# A minibinder against a QdtA cupin protein

The starting design is a 64-residue minibinder that pairs its third strand with a strand of the target, a sugar 3,4-ketoisomerase QdtA cupin domain-containing protein from Salibacter (possibly just one domain of it). All structures and binding outcomes here come from a predictive model, and none from an experiment.

Target: MNGIVVKKLSEIGQNENGSTFGLATRPAEGFIVAQRKKGSKSGGHYHKGNSATKNPEILILTSGSAKVYGSDRKTGETFHHEVEAPVELNIYPNVIHTVEALTDISFIEFNSLDEHKADTFYDD

Starting binder: MEVLMAQPFPTAIGPEIAMLVILMEDDEGKLYLHRQYVPADITREDIERRADQAARDLEALLNQ

In silico complex, binder last:
């Protein structure tokens, strides 16, 4: 499994207050909540998959729209997706990935900050 | 139903409208995401009220 896999969330209910979705992801021991301004780019890194939460990394885009792109470090293949919340992104090991905010965005990552720091690498 | 996070975020609609995102977990560890538009100046008290209501609505939905 290579690259970034985009999964549409399953809507389970909608009413005058809003919409509710079931998540297929695992319960996390921790999670990261983040927001980014329109035009920003986040990432530019990859994970080796030494942590279970990075094989794959699971990111839920909760609001806004983003361009998500990457390259497979081993083959040189590039990937590009334009996505709109709500959506799940599965990011596999050894994929350099960048999230570019097309609007203001928010997202949840299901990993701990310590695991993220320990398994985050950059190519220069 | 436990509320793990409830937080408003800016939207592309405009500066007066935010998206309230609520993450919830049931007693089996399953996760659910609720999204609704709210005023950008929403109070913490109103956030908590809406999160509690979302959790109750979800329990009712799952018990049908």
């Amino acid at each position: 499994m290579n690259g970034i896999v985009v999964k549409k969330l399953s809507e389970i209910g909608q009413n005058e207050n809003g919409s509710t979705f079931g998540l297929a992801t695992r319960p996390a021991e921790g999670f990261i909540v983040a927001q980014r301004k329109k035009g920003s780019k986040s990432g530019g890194h990859y994970h080796k998959g030494n942590s279970a939460t990075k094989n794959p990394e699971i990111l839920i885009l909760t609001s806004g729209s983003a361009k998500v792109y990457g390259s497979d470090r081993k083959t040189g293949e590039t990937f590009h997706h334009e996505v709109e919340a709500p959506v799940e992104l599965n990011i596999y090991p050894n994929v350099i990935h960048t999230v570019e905010a097309l609007t203001d965005i928010s997202f949840i990552e299901f990993n701990s900050l310590d695991e993220h720091k320990a398994d985050t690498f950059y190519d220069d | 139903m436990e509320v793990l996070m409830a937080q408003p975020f800016p939207t592309a609609i405009g500066p007066e409208i935010a998206m309230l995102v609520i993450l919830m977990e049931d007693d089996e560890g399953k996760l659910y995401l609720h999204r609704q538009y709210v005023p950008a100046d929403i109070t913490r008290e109103d956030i908590e009220r809406r999160a509690d209501q979302a959790a109750r609505d979800l329990e009712a939905l799952l018990n049908q």

Binder L31, L33 and R35 make backbone hydrogen bonds to target L23, F21 and S19, respectively. Binder strands 1 and 2 cover the neighboring surface, including target F31, V33, T62 and I108, while a loop and a helix touch the edges.

Below, target residues are always labeled as such, and all others are the binder's. Each mutant is compared with the parent, the best design up to that point.

## The pairing strand and its neighbors

The first mutant combines L4→I, L31→R and R35→F. L4 rests on target F31, L31 lies against target L23 and F110, and R35 touches target P86 and hydrogen-bonds to the backbone of target T62. Computed binding drops sharply, and the model finds no reliable pose. Burying a charge at 31 and losing the side-chain hydrogen bond at 35 are both plausible costs.

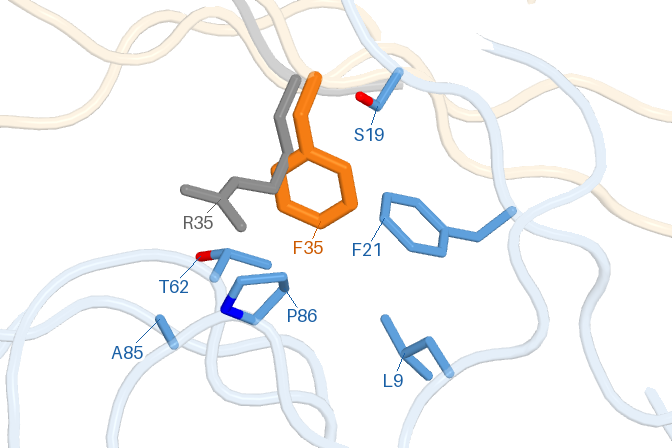
R35→F near target S19, T62 and P86, with the old side chain gray, the new one orange and target residues blue, as in all close-ups. Only one of the repeated predictions is pictured each time, with dashes for its possible hydrogen bonds; the text counts only contacts that most of the models share.

Next come Y32→M, R35→W and Q36→E, where Y32 touches target I12, R35 reaches target T62 and P86, and Q36 meets target N17. The calculation strongly disfavors them and cannot place the binder with confidence. A rigid tryptophan may fit poorly where flexible arginine lay, though its neighbors change too.

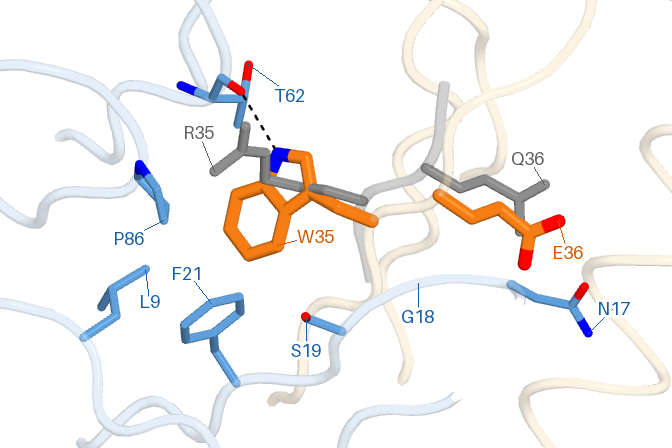
R35→W and Q36→E near target N17, S19, T62 and P86.

F9→L, L23→T and Q36→F replace the residues touching target V33, Q35 and S106 (F9), target F31 (L23) and target N17 (Q36). This is predicted to weaken binding greatly, leaving the pose uncertain. The smaller side chains at 9 and 23 probably cover less of the target's sheet.

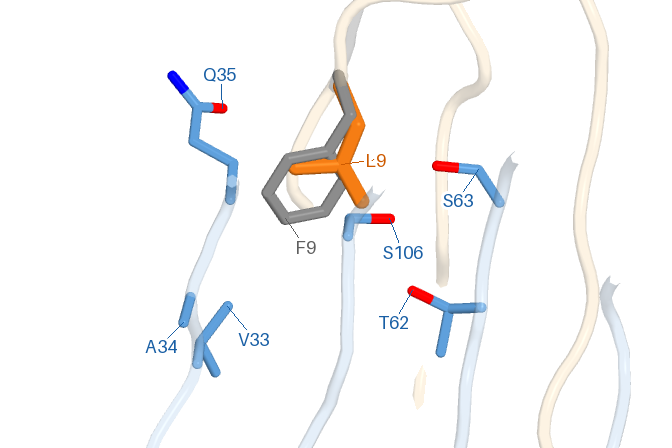
F9→L laid onto the parent's pose, near target V33, Q35 and S106.

Another mutant carries L23→F, R35→L and L58→V. L23 contacts target F31, R35 contacts target T62 and P86, and L58 only grazes target I12 and T20. Computed binding is about unchanged, so the parent stays. F23 reaches target L23, F31, I108 and F110. L35 keeps the strand pairing and touches target F21 and P86, but loses the bond to target T62. Gains and losses may cancel; either way, the pose does not require arginine.

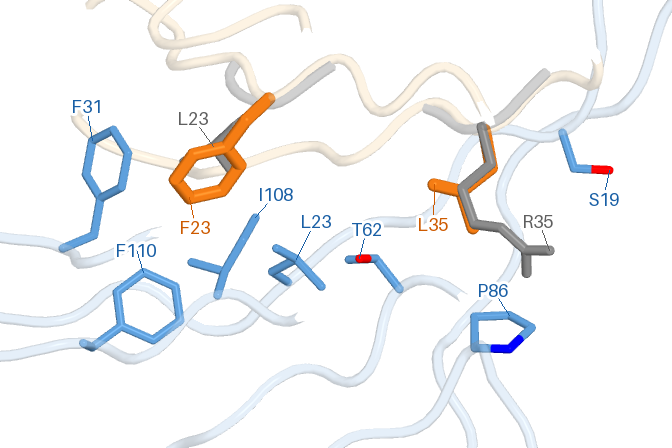
R35→L and L23→F among target L23, F31, T62, P86, I108 and F110.

With L23→M, Y32→H and L33→I, the contacts in play are L23 on target F31, Y32 on target I12, and L33 on target L23 and T62. Predicted binding falls steeply, and no dependable pose emerges. The mutations look mild, but isoleucine branches closer to the backbone and histidine is more polar, so shape or polarity could be responsible.

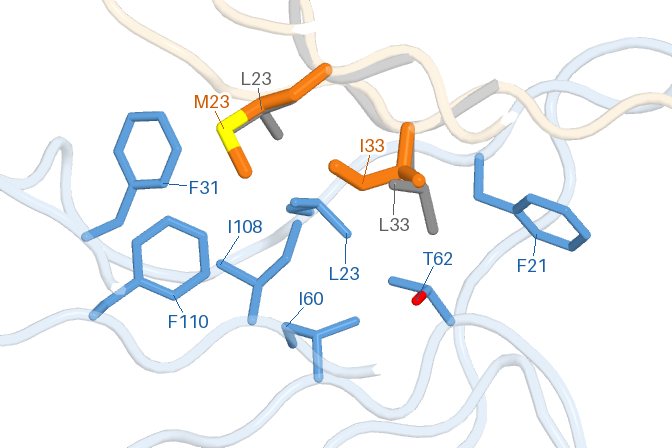
L23→M and L33→I laid onto the parent's pose, near target L23, F31 and T62.

E25→Q, L33→R and Q36→K alter a residue with no lasting target contact, the leucine against target L23 and T62, and the glutamine beside target N17. The set is heavily disfavored by the calculation, with no trustworthy placement. Arginine at 33 is the natural suspect, since a charge is costly to bury in largely nonpolar surroundings.

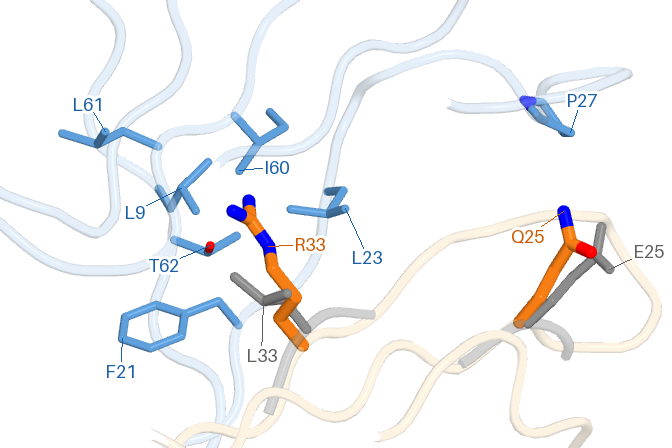
L33→R and E25→Q laid onto the parent's pose, near target F21, L23, P27 and T62.

## Strand 1 and the middle of the pairing strand

Now take F9→R, H34→Y and D57→Q. F9 covers target V33, Q35 and S106, and D57 brushes target N15 and N17. H34 lies over target G18 and S19, hydrogen-bonding to target T20 and the backbone of target S19. Computed binding goes far down, and the pose is unresolved. Tyrosine probably cannot reproduce histidine's compact bonding geometry, and arginine is a poor substitute for a phenyl ring.

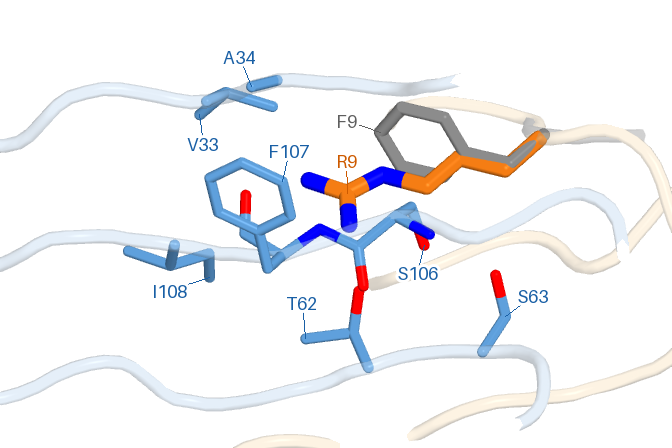
F9→R laid onto the parent's pose, near target V33, T62 and S106.

L4→S, L23→D and L33→K swap out two leucines touching target F31 and one touching target L23 and T62. They are predicted to weaken binding severely, and the model settles on no pose. Polar and charged groups here would likely give up water without finding partners.

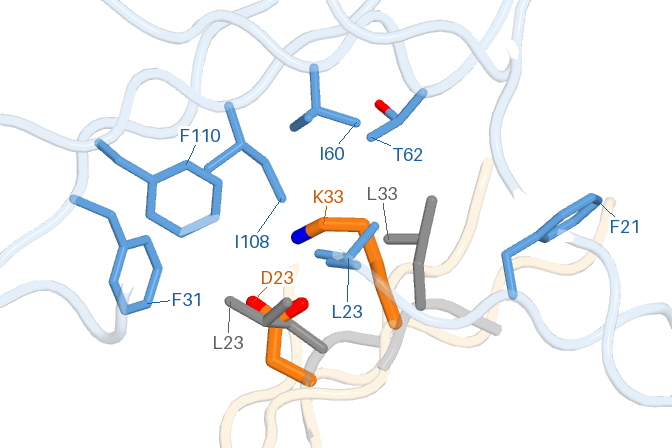
L33→K and L23→D laid onto the parent's pose, near target L23, F31, T62 and I108.

In the mutant with F9→Y, L33→M and Q36→L, the old residues touch target V33, Q35 and S106, target L23 and T62, and target N17, respectively. The calculation disfavors it by a wide margin and gives no convincing pose. With such modest chemical changes and no contacts to inspect, the cause is unclear.

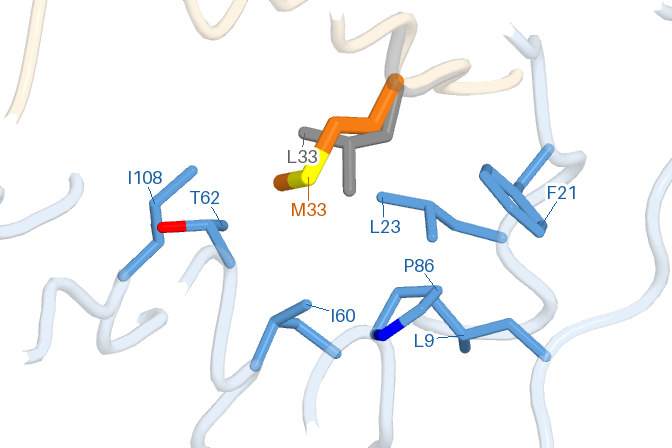
L33→M laid onto the parent's pose, near target F21, L23 and T62.

## The loop, the helix and nearby strands

A12→L, Y32→F and L58→Q affect A12 on target T103, Y32 on target I12, and L58, which skims target I12 and T20. Computed binding goes down. All three new residues keep those contacts, but L61 loses its hold on target I12. A small helix shift might explain it, though the contacts say little.

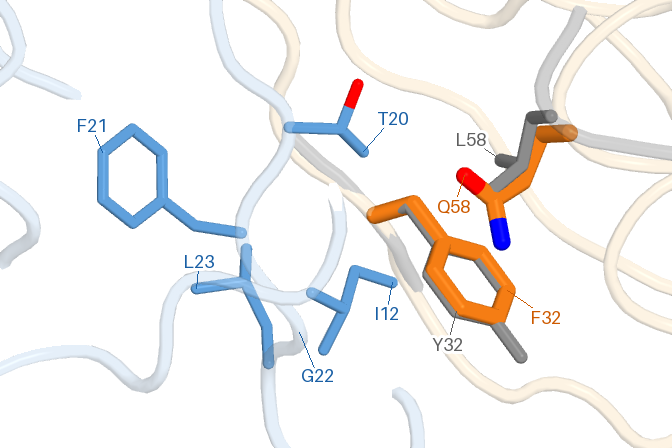
Y32→F and L58→Q near target I12, T20 and G22.

Then there are P10→T, A12→I and L33→F, at residues that meet target D104, target T103, and target L23 and T62. The mutant is predicted to weaken binding. T10 hydrogen-bonds to target Q35, while I12 hardly reaches target T103. F33 keeps the pairing and adds contacts with target L9, F21, I60 and P86; Y32 also gains target G22, and R35 gains target F21. The looser loop or crowding by the ring may outweigh these additions.

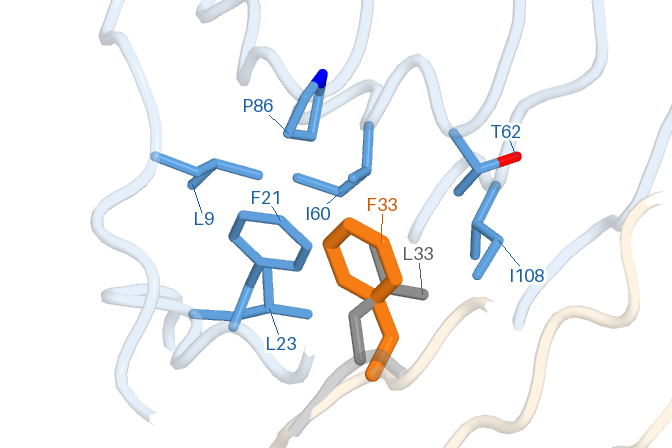
L33→F among target L9, F21, L23, I60, T62 and P86.

M19→I, R35→N and L61→F change the side chains touching target S63, target T62 and P86, and target I12. The calculation disfavors this combination. N35 keeps only its backbone bond, while I19 and F61 barely reach their partners. M5, P10 and A12 also lose target I108, D104 and T103, respectively, which suggests that the binder sits more loosely overall.

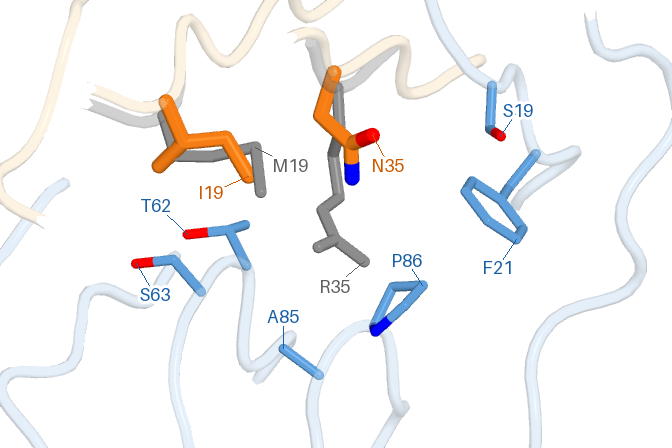
R35→N and M19→I near target S19, T62, S63 and P86.

The next mutant has P10→E, K30→E and L31→F. P10 rests on target D104, K30 has no steady partner, and L31 contacts target L23 and F110. It is predicted to strengthen binding and becomes the parent. F31 keeps the backbone bond and both contacts, perhaps filling that nonpolar patch better. E10 forms a salt bridge with target K37 but sits near the like charge of target D104, and E30 only grazes target L23. No single mutation can be credited.

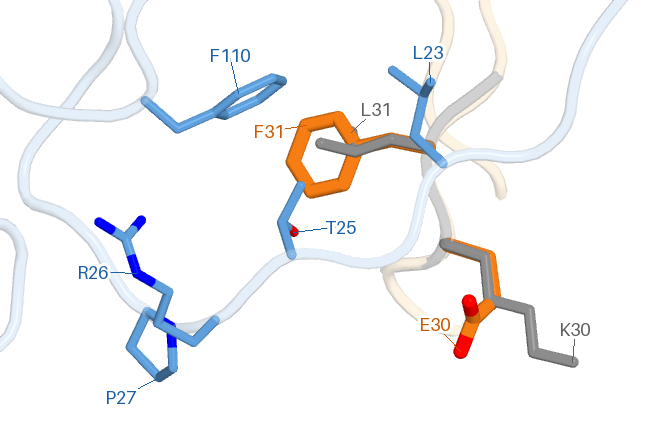
L31→F and K30→E near target L23, T25, R26 and F110.

## The sheet face and the strand edge

On this parent come Q7→K, V21→Q and Y32→F. Q7 brushes target V33, V21 sits on target T62, and Y32 touches target I12. Computed binding plunges, with no credible pose. F32 kept its contact in an earlier mutant, so suspicion leans toward the other two, especially the longer, polar side chain at 21.

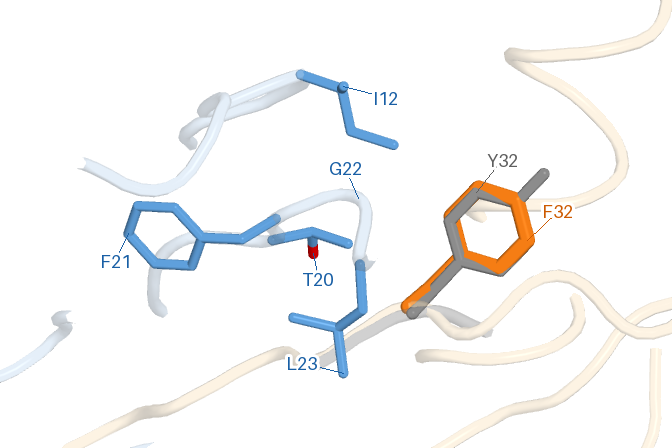
Y32→F laid onto the parent's pose, near target I12, T20 and G22.

V21→H, L23→I and Q36→S replace residues contacting target T62, F31 and N17, respectively. This is strongly disfavored by the calculation. H21 hydrogen-bonds to target T62 and S106, I23 touches target F31 and I108, and H34 gains a bond to the backbone of target N17. However, S36 makes only glancing contact, M5 loses target I108 and M19 loses target S63. The new hydrogen bonds apparently do not repay the disturbed packing.

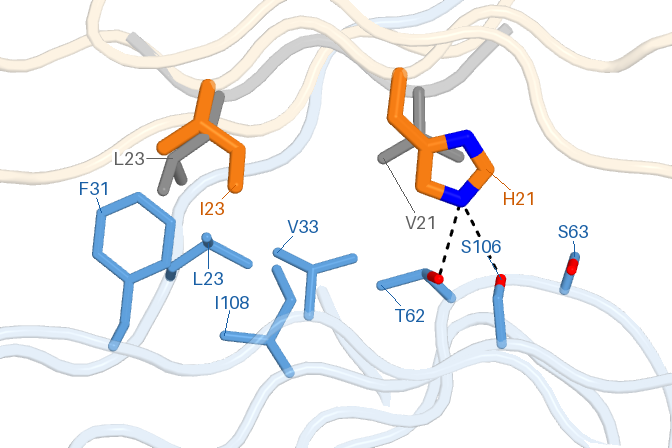
L23→I and V21→H near target F31, T62, S106 and I108.

Consider M5→F, E10→P and A55→V. M5 lies on target F31, V33 and I108, E10 sits between target K37 and D104, and A55 has no regular target contact. Computed binding goes up, making this the new parent. F5 covers the same three residues, plausibly more snugly as a rigid ring. The restored P10 again rests on target D104, giving up both the salt bridge and the repulsion. V55 stays off the interface, so any effect is probably indirect. Q36 also gains a hydrogen bond to the backbone of target N17, and D57 gains one to target N15.

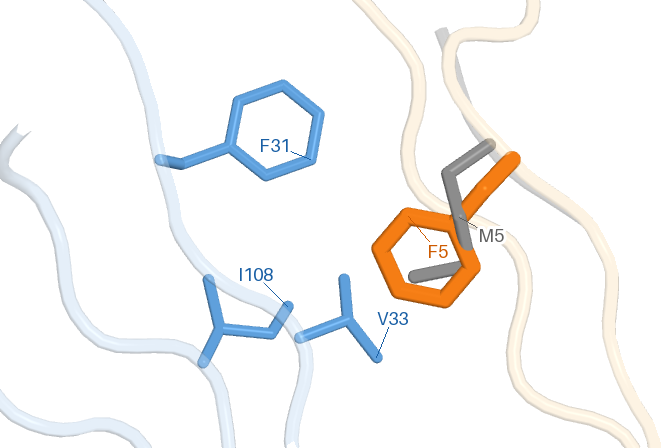
M5→F against target F31, V33 and I108.

Y32→E, H34→Y and R35→F all fall on the pairing strand. Y32 now touches target I12 and G22, H34 bonds to target S19 and T20, and R35 reaches target T62 and P86. They are predicted to weaken binding drastically, and the pose becomes uncertain. Y34 and F35 each appeared in an earlier mutant without a pose, consistent with a poor fit but never tested alone.

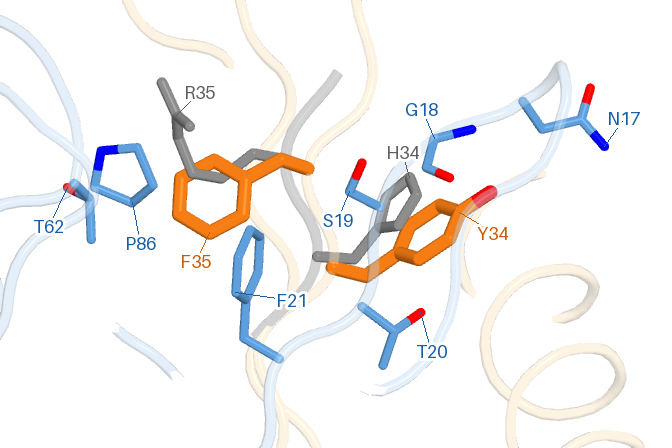
R35→F and H34→Y near target S19, T20, T62 and P86.

V21→A, F31→Q and D57→Q act on contacts with target T62, target L23 and F110, and target N15. Computed binding declines steeply. A21 loses steady contact, although M19 now reaches target T62. Q31 keeps its predecessor's contacts and adds a hydrogen bond to target T25. Q57 bonds to target N15 and the backbone of target Q14, while Q36 loses its bond to target N17. Extra polar contacts seem a poor trade for nonpolar bulk at 21 and 31.

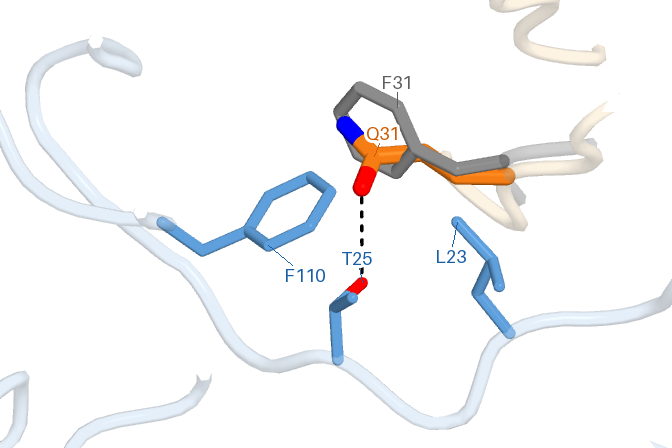
F31→Q beside target L23, T25 and F110.

## What this target wants

The best design carries M5→F, K30→E, L31→F and A55→V, with proline back at 10. Its interface is modeled confidently, and its predicted binding is far stronger than at the start.

Final binder: MEVLFAQPFPTAIGPEIAMLVILMEDDEGEFYLHRQYVPADITREDIERRADQAVRDLEALLNQ

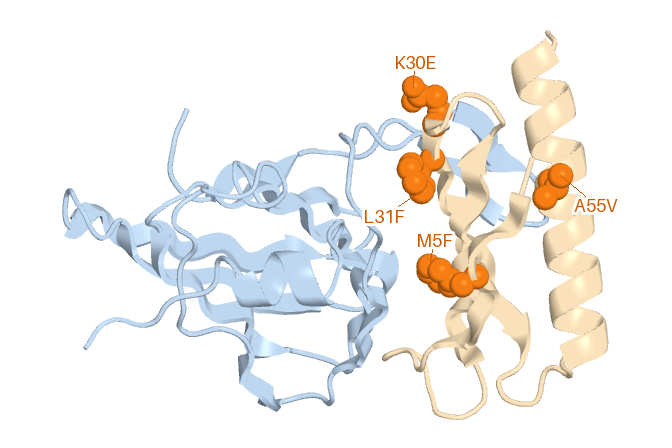
The final complex, with the target pale blue, the binder pale orange and side chains that differ from the start as orange spheres.

The predictions favor a strand that pairs through binder positions 31, 33 and 35 with target L23, F21 and S19, backed by nonpolar packing. The best combination has phenylalanine at 5 over target F31, V33 and I108, and at 31 against target L23 and F110. Around these, it keeps L4 and L23 on target F31, F9 on target Q35 and S106, V21 on target T62, and L33 on target L23 and T62.

Along the edge, the calculation favors keeping Y32 on target I12 and the hydrogen bonds from H34 to target S19 and T20, R35 to target T62, Q36 to target N17 and D57 to target N15. F23 with L35 is tolerated in one combination.

The predictions argue against charged or polar side chains at 21, 23, 31 and 33, aromatic replacements at 34 and 35, and adding hydrogen bonds at the expense of packing. Because every mutant changes three residues, these preferences are inferences from combinations.